# Minibinder mutations at the interface with a HicA family toxin

The target is a type II toxin-antitoxin system HicA family toxin from Haloferacales.

Target sequence: MSGPPRDFSGREIVSVLSSFGYRKDRQRGSHAIMKYTNPDTNEVRTVTVPLHDRVKIGTLQSIAEQCGADDFDAWCRWIDEHR

Starting binder: DREALFDELIAALERSERRGGGRGADPHPLHLLFQLEMSKGVDEEIARKLRRARRILRRDGDPSPAELREAARIVREARDRYRRSR

This is the structural model for those sequences.
């Protein structure tokens, strides 16, 4: 069995991030700016998501890194499970 | 550091429980759980416990104090296993 699917739309990614504490701060053209604020430190994590119907693999890897994931396959499983 | 994430998650769940859970509950526990599940090197038993905790927290609506307590118990078991496996 190959790894998890990697065929996600930007809208699916935004939806999953929103359900795990990110807010859509604004949209810049075809990109959503998603932000998470740590309530203990007030530090902000920003994730930029292109709103394409199929996000390219390199961009998915970048989004996962912005989310703080060091296991890309686990990140993909998480997105797939919650989309 | 992964042990620190476990401790932070447990503290966040306990804070949410004390605040009564419900509508407007702090999303920070789900965010921390997301971060733990995305970490390399988490063994399969730890991963199963984290998934179980996540499913409790993502049941319909905002989690209740009882759901927050149960999730915290499961996360403590995962942390205890993580500590033993180091």
């Amino acid at each position: 069995m190959s790894g998890p699917p990697r065929d996600f739309s930007g809208r699916e990614i935004v939806s999953v991030l929103s359900s795990f504490g990110y807010r859509k701060d604004r949209q810049r053209g075809s990109h959503a700016i998603m932000k998470y604020t740590n309530p203990d430190t007030n530090e902000v994590r920003t994730v930029t998501v292109p709103l394409h119907d199929r996000v390219k693999i390199g961009t998915l890897q970048s989004i996962a890194e912005q989310c703080g994931a060091d296991d890309f396959d686990a990140w993909c499983r998480w997105i797939d499970e919650h989309r | 550091d992964r042990e620190a994430l476990f401790d932070e998650l447990i503290a966040a769940l306990e804070r949410s429980e004390r605040r009564g859970g419900g509508r407007g509950a702090d999303p920070h526990p789900l965010h921390l759980l997301f971060q733990l599940e995305m970490s390399k090197g988490v063994d399969e038993e730890i991963a199963r416990k984290l998934r179980r905790a996540r499913r409790i927290l993502r049941r319909d609506g905002d989690p209740s104090p009882a759901e927050l307590r149960e999730a915290a118990r499961i996360v403590r078991e995962a942390r205890d296993r993580y500590r033993r496996s180091r």

All structures and binding outcomes here are computed predictions, and none has been measured.

## Binder helices 2 and 3

H28E+H31N is predicted to weaken binding greatly. In the starting design, which is the first baseline, both histidines sit on binder helix 2. H28 hydrogen bonds to target Y36 and lies against Y36 and P39, while H31 rests on target Y22 and Y36. The mutant cannot be placed reliably on the target. Removing both rings from this aromatic patch is a plausible cause, and the baseline stays.

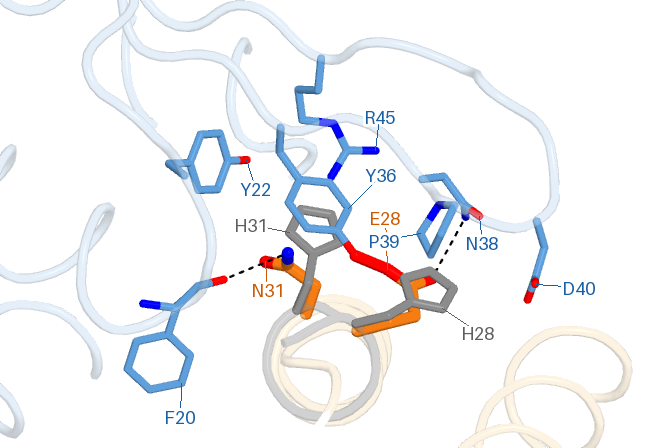
H28E+H31N near target Y22, Y36 and P39, with old side chains in gray, new ones in orange and target residues in blue. Here and below, any dashes link polar atoms that lie close in one sampled model; a bond that most other predictions lack is treated as absent in the text.

R54K, on helix 3, is predicted to be neutral. Lysine keeps the arginine's salt bridge to target E81, its hydrogen bond to H82 and its packing on W78 and H82, but no longer reaches F20. Binder R55 and R58 also lose their links to target E81 and S19. The arginine's particular shape seems dispensable, and the baseline is unchanged.

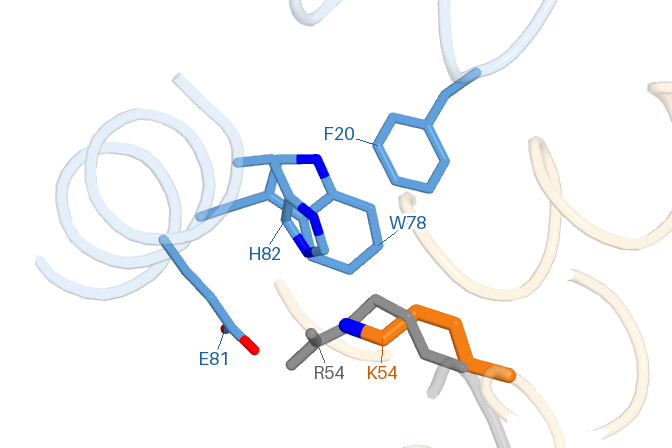
R54K beside target F20, W78, E81 and H82.

Q35E+E37M+R58L also leaves predicted affinity about level. On helix 2, Q35 only grazes the target, whereas E35 forms a salt bridge with target R45. M37 gives up the glutamate's packing on target W78. On helix 3, L58 still covers target F20 but loses the arginine's contacts with S19 and H82. Gains and losses may cancel, and the mutant is not adopted.

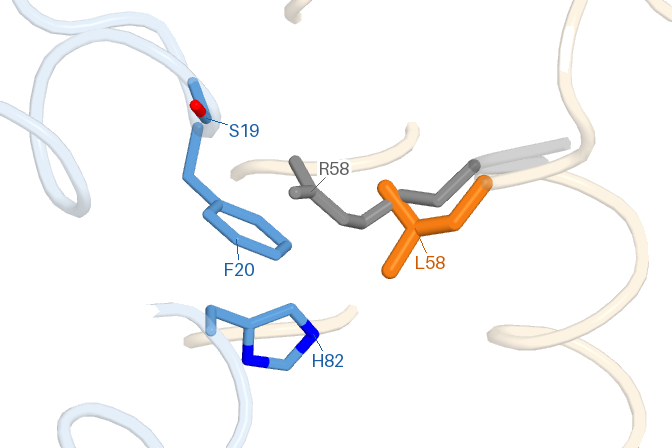
R58L with target S19, F20 and H82.

## The end of helix 2 and the target's aromatic residues

M38Q+R55F is a predicted loss. Binder M38, at the end of helix 2, lies among target A69, A74, W75 and W78. Glutamine keeps the backbone hydrogen bonds to target D70 and D71 but packs only on A69 and W75. On helix 3, F55 drops the arginine's salt bridge to target E81 and finds no lasting partner. That bridge also disappears in the neutral mutants above, so a polar amide in a nonpolar site is the likelier problem.

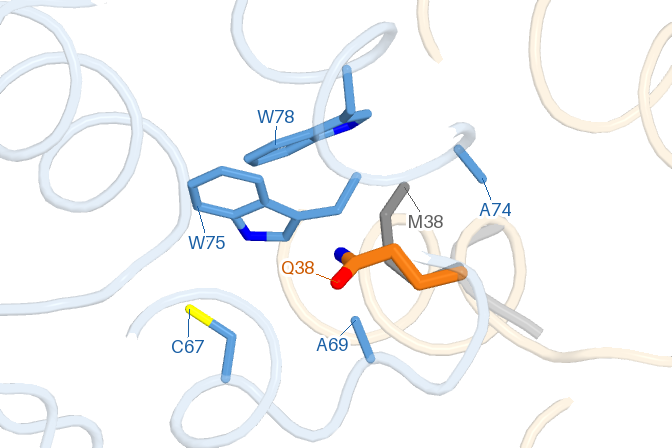
M38Q among target A69, A74, W75 and W78.

H28W+Q35D+K40R is predicted to be strongly deleterious. In the baseline, binder H28 bonds to target Y36, Q35 hardly makes contact, and K40, in the loop after helix 2, lies on target D70 and D71. No trustworthy complex emerges for the mutant. Tryptophan may be too bulky beside target Y36 and P39, but the mutations cannot be separated.

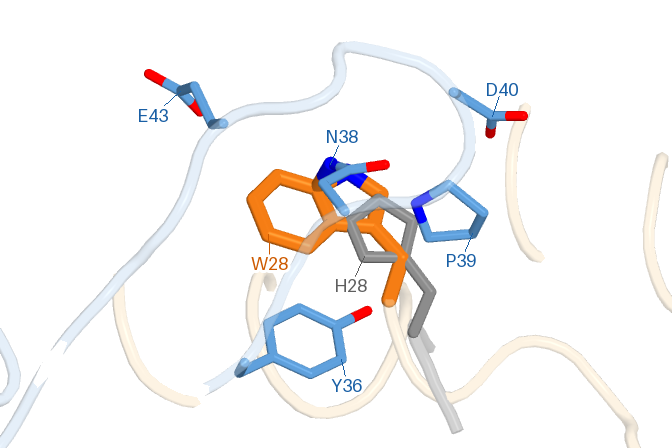
H28W next to target Y36, N38, P39 and D40.

With D26N+L30F+H31N, predicted affinity is again far lower. Binder D26, in the loop before helix 2, only brushes target P39, while L30 packs on target F20 and H31 on Y22 and Y36. The mutant's position on the target is too uncertain to read new contacts. It shares H31N with the first mutant, which casts suspicion on that change, though a larger ring at position 30 could also crowd target F20.

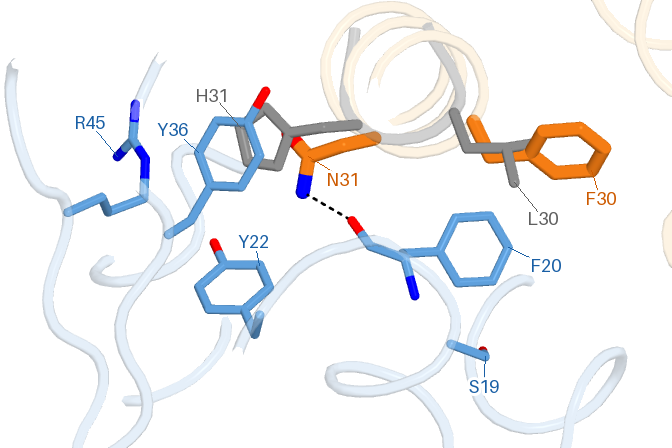
L30F and H31N near target F20, Y22 and Y36.

H31I+M38R+S39K is a large predicted loss. It removes the binder histidine from target Y22 and Y36, puts a charge where M38 meets the target's alanines and tryptophans, and lengthens loop residue S39, which just reaches target D70 and D71. This mutant also lacks a dependable binding mode. Those aspartates might seem to invite positive charge, but arginine at 38 would probably face nonpolar surface. The starting design remains the baseline.

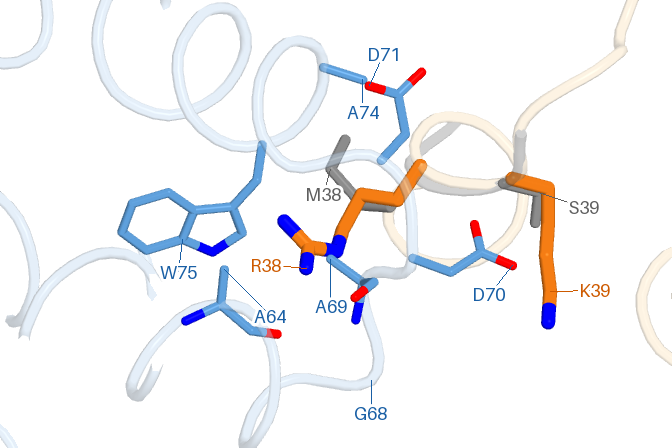
M38R and S39K laid onto the baseline's pose, near target A69, D70, D71 and W75.

E37Y+M38I is predicted to strengthen binding greatly. Binder E37 packs only on target W78, while tyrosine covers both A74 and W78. I38 gives up the methionine's contacts with those residues, adds target C67, and keeps A69, W75 and the backbone bonds to D70 and D71. The pair appears to share out the hydrophobic surface more effectively, though neither mutation can be credited alone. Both enter the baseline.

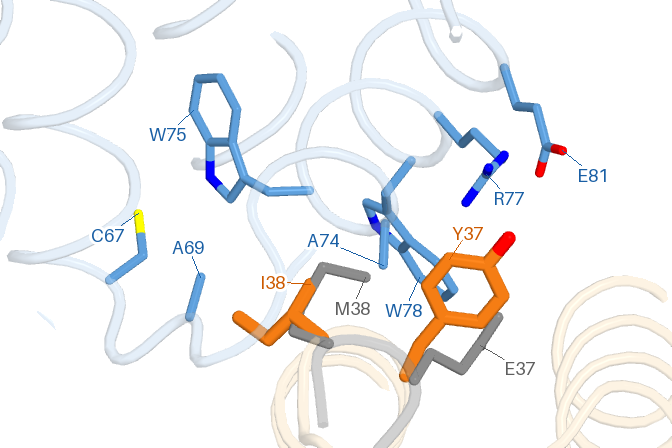
E37Y+M38I against target C67, A69, A74, W75 and W78.

## The middle of helix 2

H31N alone is predicted to be deleterious. Asparagine keeps the hydrogen bond that binder H31 now makes to the backbone of target F20, and still touches Y36, but loses Y22. This suggests that the histidine ring matters for spanning both tyrosines, which a small amide cannot do. H31 stays.

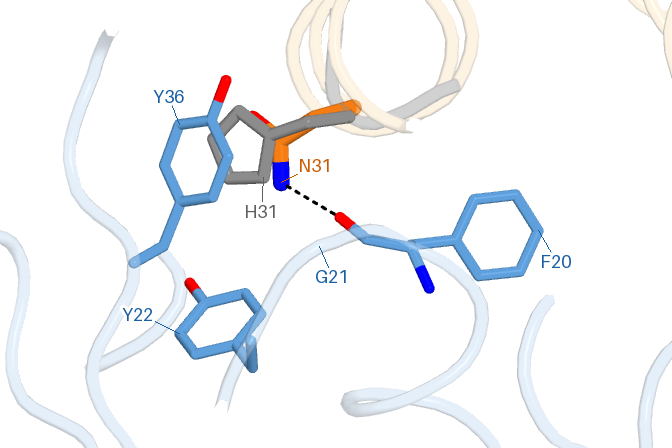
H31N with target F20, G21, Y22 and Y36.

F34M brings a large predicted gain. Binder F34 sits among target L17, F20, C67, W75 and W78. Methionine keeps F20, C67 and W78, and touches Y22 instead of L17 and W75. Nearby, binder H31 gains hydrogen bonds to target Y22 and the F20 backbone, and H28 gains one to target D40, while some contacts at binder positions 37, 38 and 40 lapse. A flexible side chain may let the helix settle better than a rigid ring does. F34M joins the baseline.

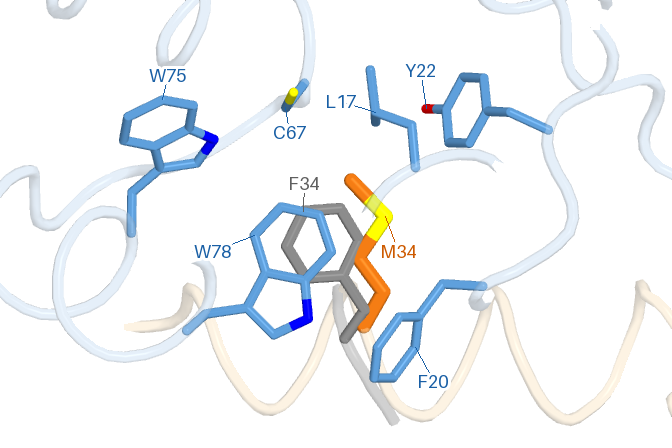
F34M surrounded by target L17, F20, Y22, C67, W75 and W78.

## Around the target's loops

R2K, on helix 1, makes no appreciable difference to predicted binding. Lysine preserves the salt bridge to target D70 and loses the arginine's hydrogen bond to the backbone of target G68. That bond seems to contribute little, and the baseline keeps R2.

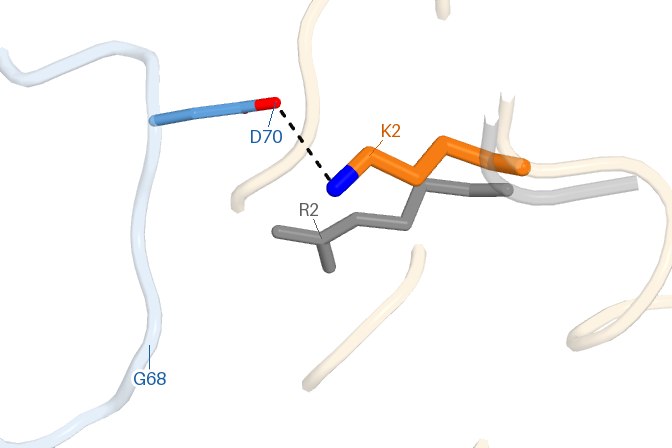
R2K beside target G68 and D70.

I38F is predicted to weaken binding sharply. Binder I38 packs on target C67, A69, W75 and W78. Phenylalanine keeps A69 and W75 but trades C67 and W78 for G68 and A74. Further along helix 2, H28 loses its bond to target D40 and H31 changes how it bonds to target F20. In this baseline the larger ring may shift the helix, although the contacts do not clearly account for so large a drop. I38 stays.

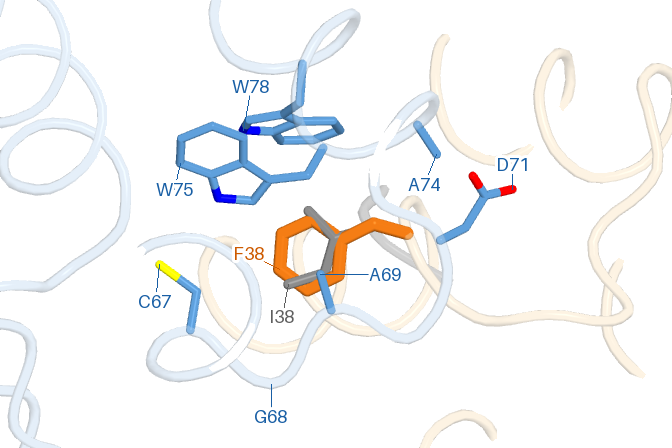
I38F among target C67, G68, A69, A74, W75 and W78.

D26S lowers predicted affinity. Neither side chain makes a stable contact from this loop position, yet binder P27 leaves target G21, H28 loses its bond to target D40, and R2 loses its bond to target G68. Aspartate often stabilizes the start of a helix, so the effect could be indirect. The mutant is set aside.

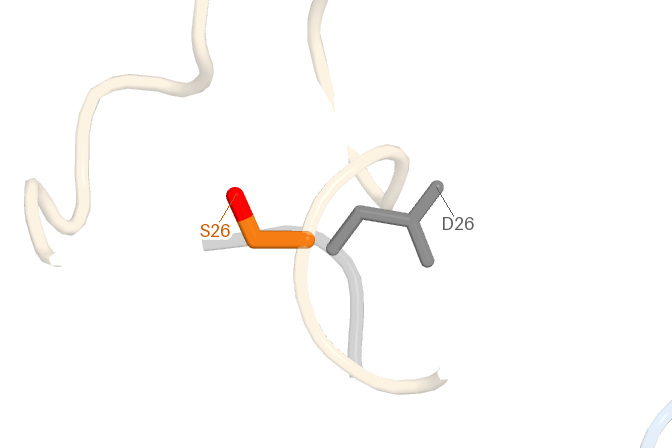
D26S, with no target residue close enough to be drawn.

H28Q+Q35L is predicted to be neutral. Binder Q28 retains the histidine's packing on target P39 and hydrogen bond to D40, but not its bond to Y36. L35 cannot make the glutamine's hydrogen bond to the backbone of target C67 and only skims that residue. Neither lost bond appears essential, and the baseline holds.

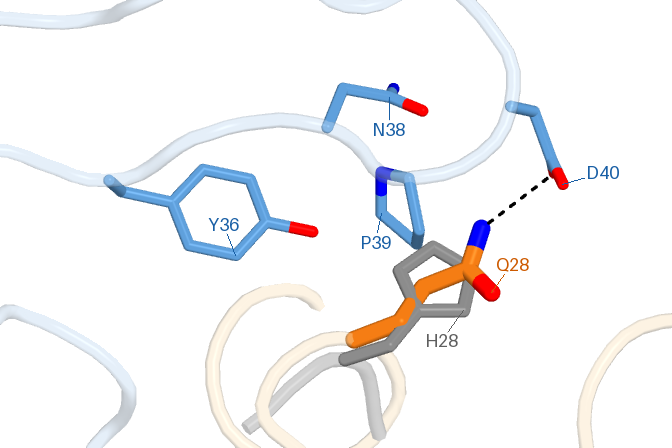
H28Q near target Y36, N38, P39 and D40.

## Helix 3 and the target's charged residues

H28Q+A47K+R54V is predicted to be beneficial. Binder Q28 again keeps target P39 and D40 and lets go of Y36. On helix 3, A47 has no steady partner, whereas lysine forms a salt bridge with target D71, despite lying near the like-charged R77. V54 replaces the arginine's contacts with target S19 and H82 with compact packing on F20 and W78. Since H28Q was part of a neutral mutant, the helix 3 changes are the likelier source of the gain, but neither is isolated. All three mutations enter the baseline.

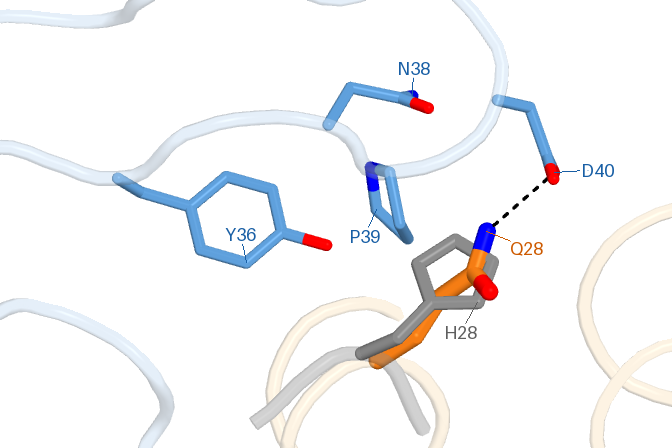
H28Q with target Y36, P39 and D40.

R15K+Y37K+K40R is a predicted loss. On helix 1, K15 keeps the salt bridge to target D40. Binder Y37 packs on target A74 and W78 and hydrogen bonds to R77, and lysine exchanges all this for a salt bridge to E81. R40 holds target D70 but not D71, and binder I38 loses its backbone bonds to both. An exposed ion pair probably cannot make up for the lost ring packing and backbone bonds. The baseline is retained.

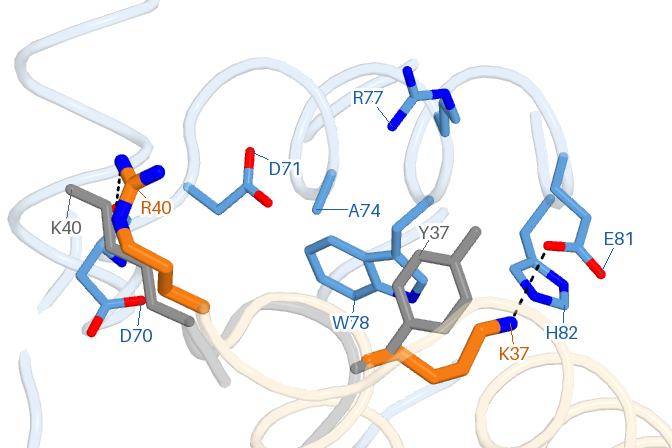
Y37K and K40R near target D70, D71, A74, R77, W78 and E81.

## Helix 2 and the flanking positions

For Q35L+I38F, predicted affinity is essentially unchanged. Binder L35 trades the hydrogen bond to target C67 for packing on G68. F38 keeps the isoleucine's contacts and adds target G68 and A74, while binder K40 and K47 lose touch with target D71. The extra packing may offset those losses. The contrast with I38F alone suggests that the ring's cost depends on the surrounding sequence. Neither mutation is kept.

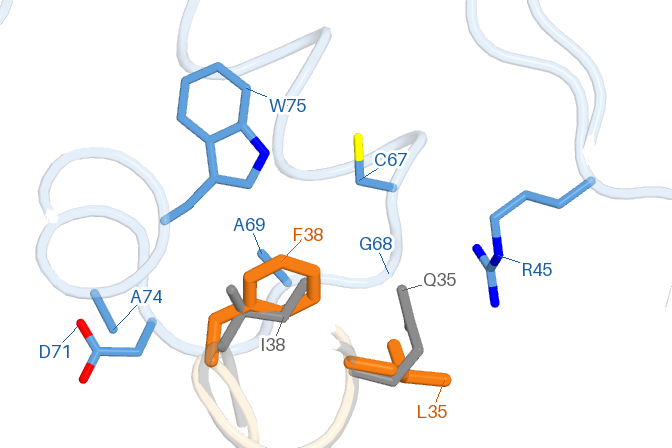
Q35L+I38F beside target C67, G68, A69, A74 and W75.

G24K+I38F is likewise predicted to be neutral. Binder loop position 24 stays clear of the target as either glycine or lysine. F38 swaps target C67 for G68 and A74, and K40 and K47 again lose target D71. Phenylalanine is thus tolerated without Q35L, which points to the updated baseline as the reason, though the contacts do not show how. The baseline stays.

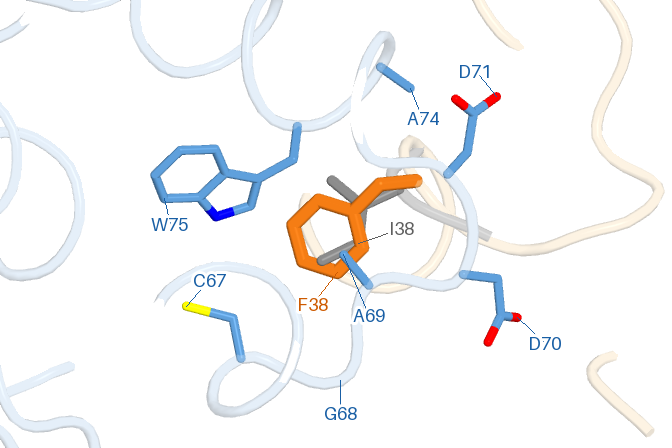
I38F with target G68, A69, D71, A74 and W75.

R2K+L33V has no clear effect on predicted binding. Binder R2 has no stable contact in this baseline, and lysine only grazes target D70. On helix 2, both leucine and valine at 33 merely brush target W78. Both positions appear peripheral, and the mutant is not carried forward.

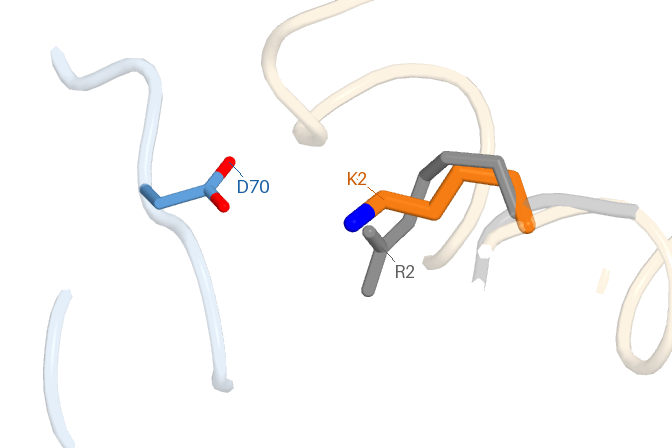
R2K near target D70.

## The resulting interface

The best design carries H28Q+F34M+E37Y+M38I+A47K+R54V. Its modelled interface is confident, and its predicted affinity is far higher than that of the starting design.

Final binder: DREALFDELIAALERSERRGGGRGADPQPLHLLMQLYISKGVDEEIKRKLRRAVRILRRDGDPSPAELREAARIVREARDRYRRSR

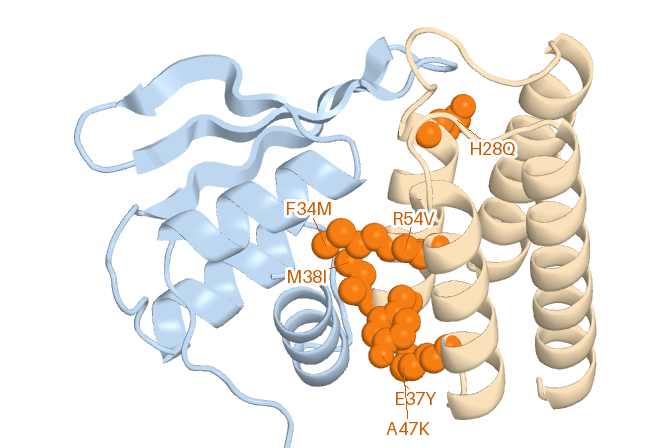
The whole final complex, with the target in pale blue, the binder in pale orange and side chains that differ from the start as orange spheres.

The predictions favor a binder whose helix 2 covers the target's hydrophobic surface with closely fitting side chains. Position 34 does best with flexible methionine against target L17, F20 and W78. Tyrosine at 37, over target A74 and W78, works together with isoleucine at 38, against C67, A69 and W75, while the backbone at 38 bonds to D70 and D71. Position 31 favors histidine, which spans target Y22 and Y36 and bonds to the F20 backbone. Binder L30 and V54 add nonpolar cover on target F20.

Around this core, the modelled interface uses polar side chains. Binder R15 and Q28 meet target D40, K40 and K47 meet D70 or D71, E44 pairs with target R77, and R51 with target E81. These contacts are not tested individually, and new salt bridges also appear in neutral and deleterious mutants. Positions 2, 33 and 35 seem fairly tolerant.

The predictions argue against asparagine at 31 and against replacing D26 with serine, even though D26 has no steady target contact. Mutants with polar or charged side chains at 38, lysine at 37, or glutamate or tryptophan at 28 also have lower predicted affinity, although each carries other changes. Phenylalanine at 38 is neutral at best and, in one background, a large predicted loss.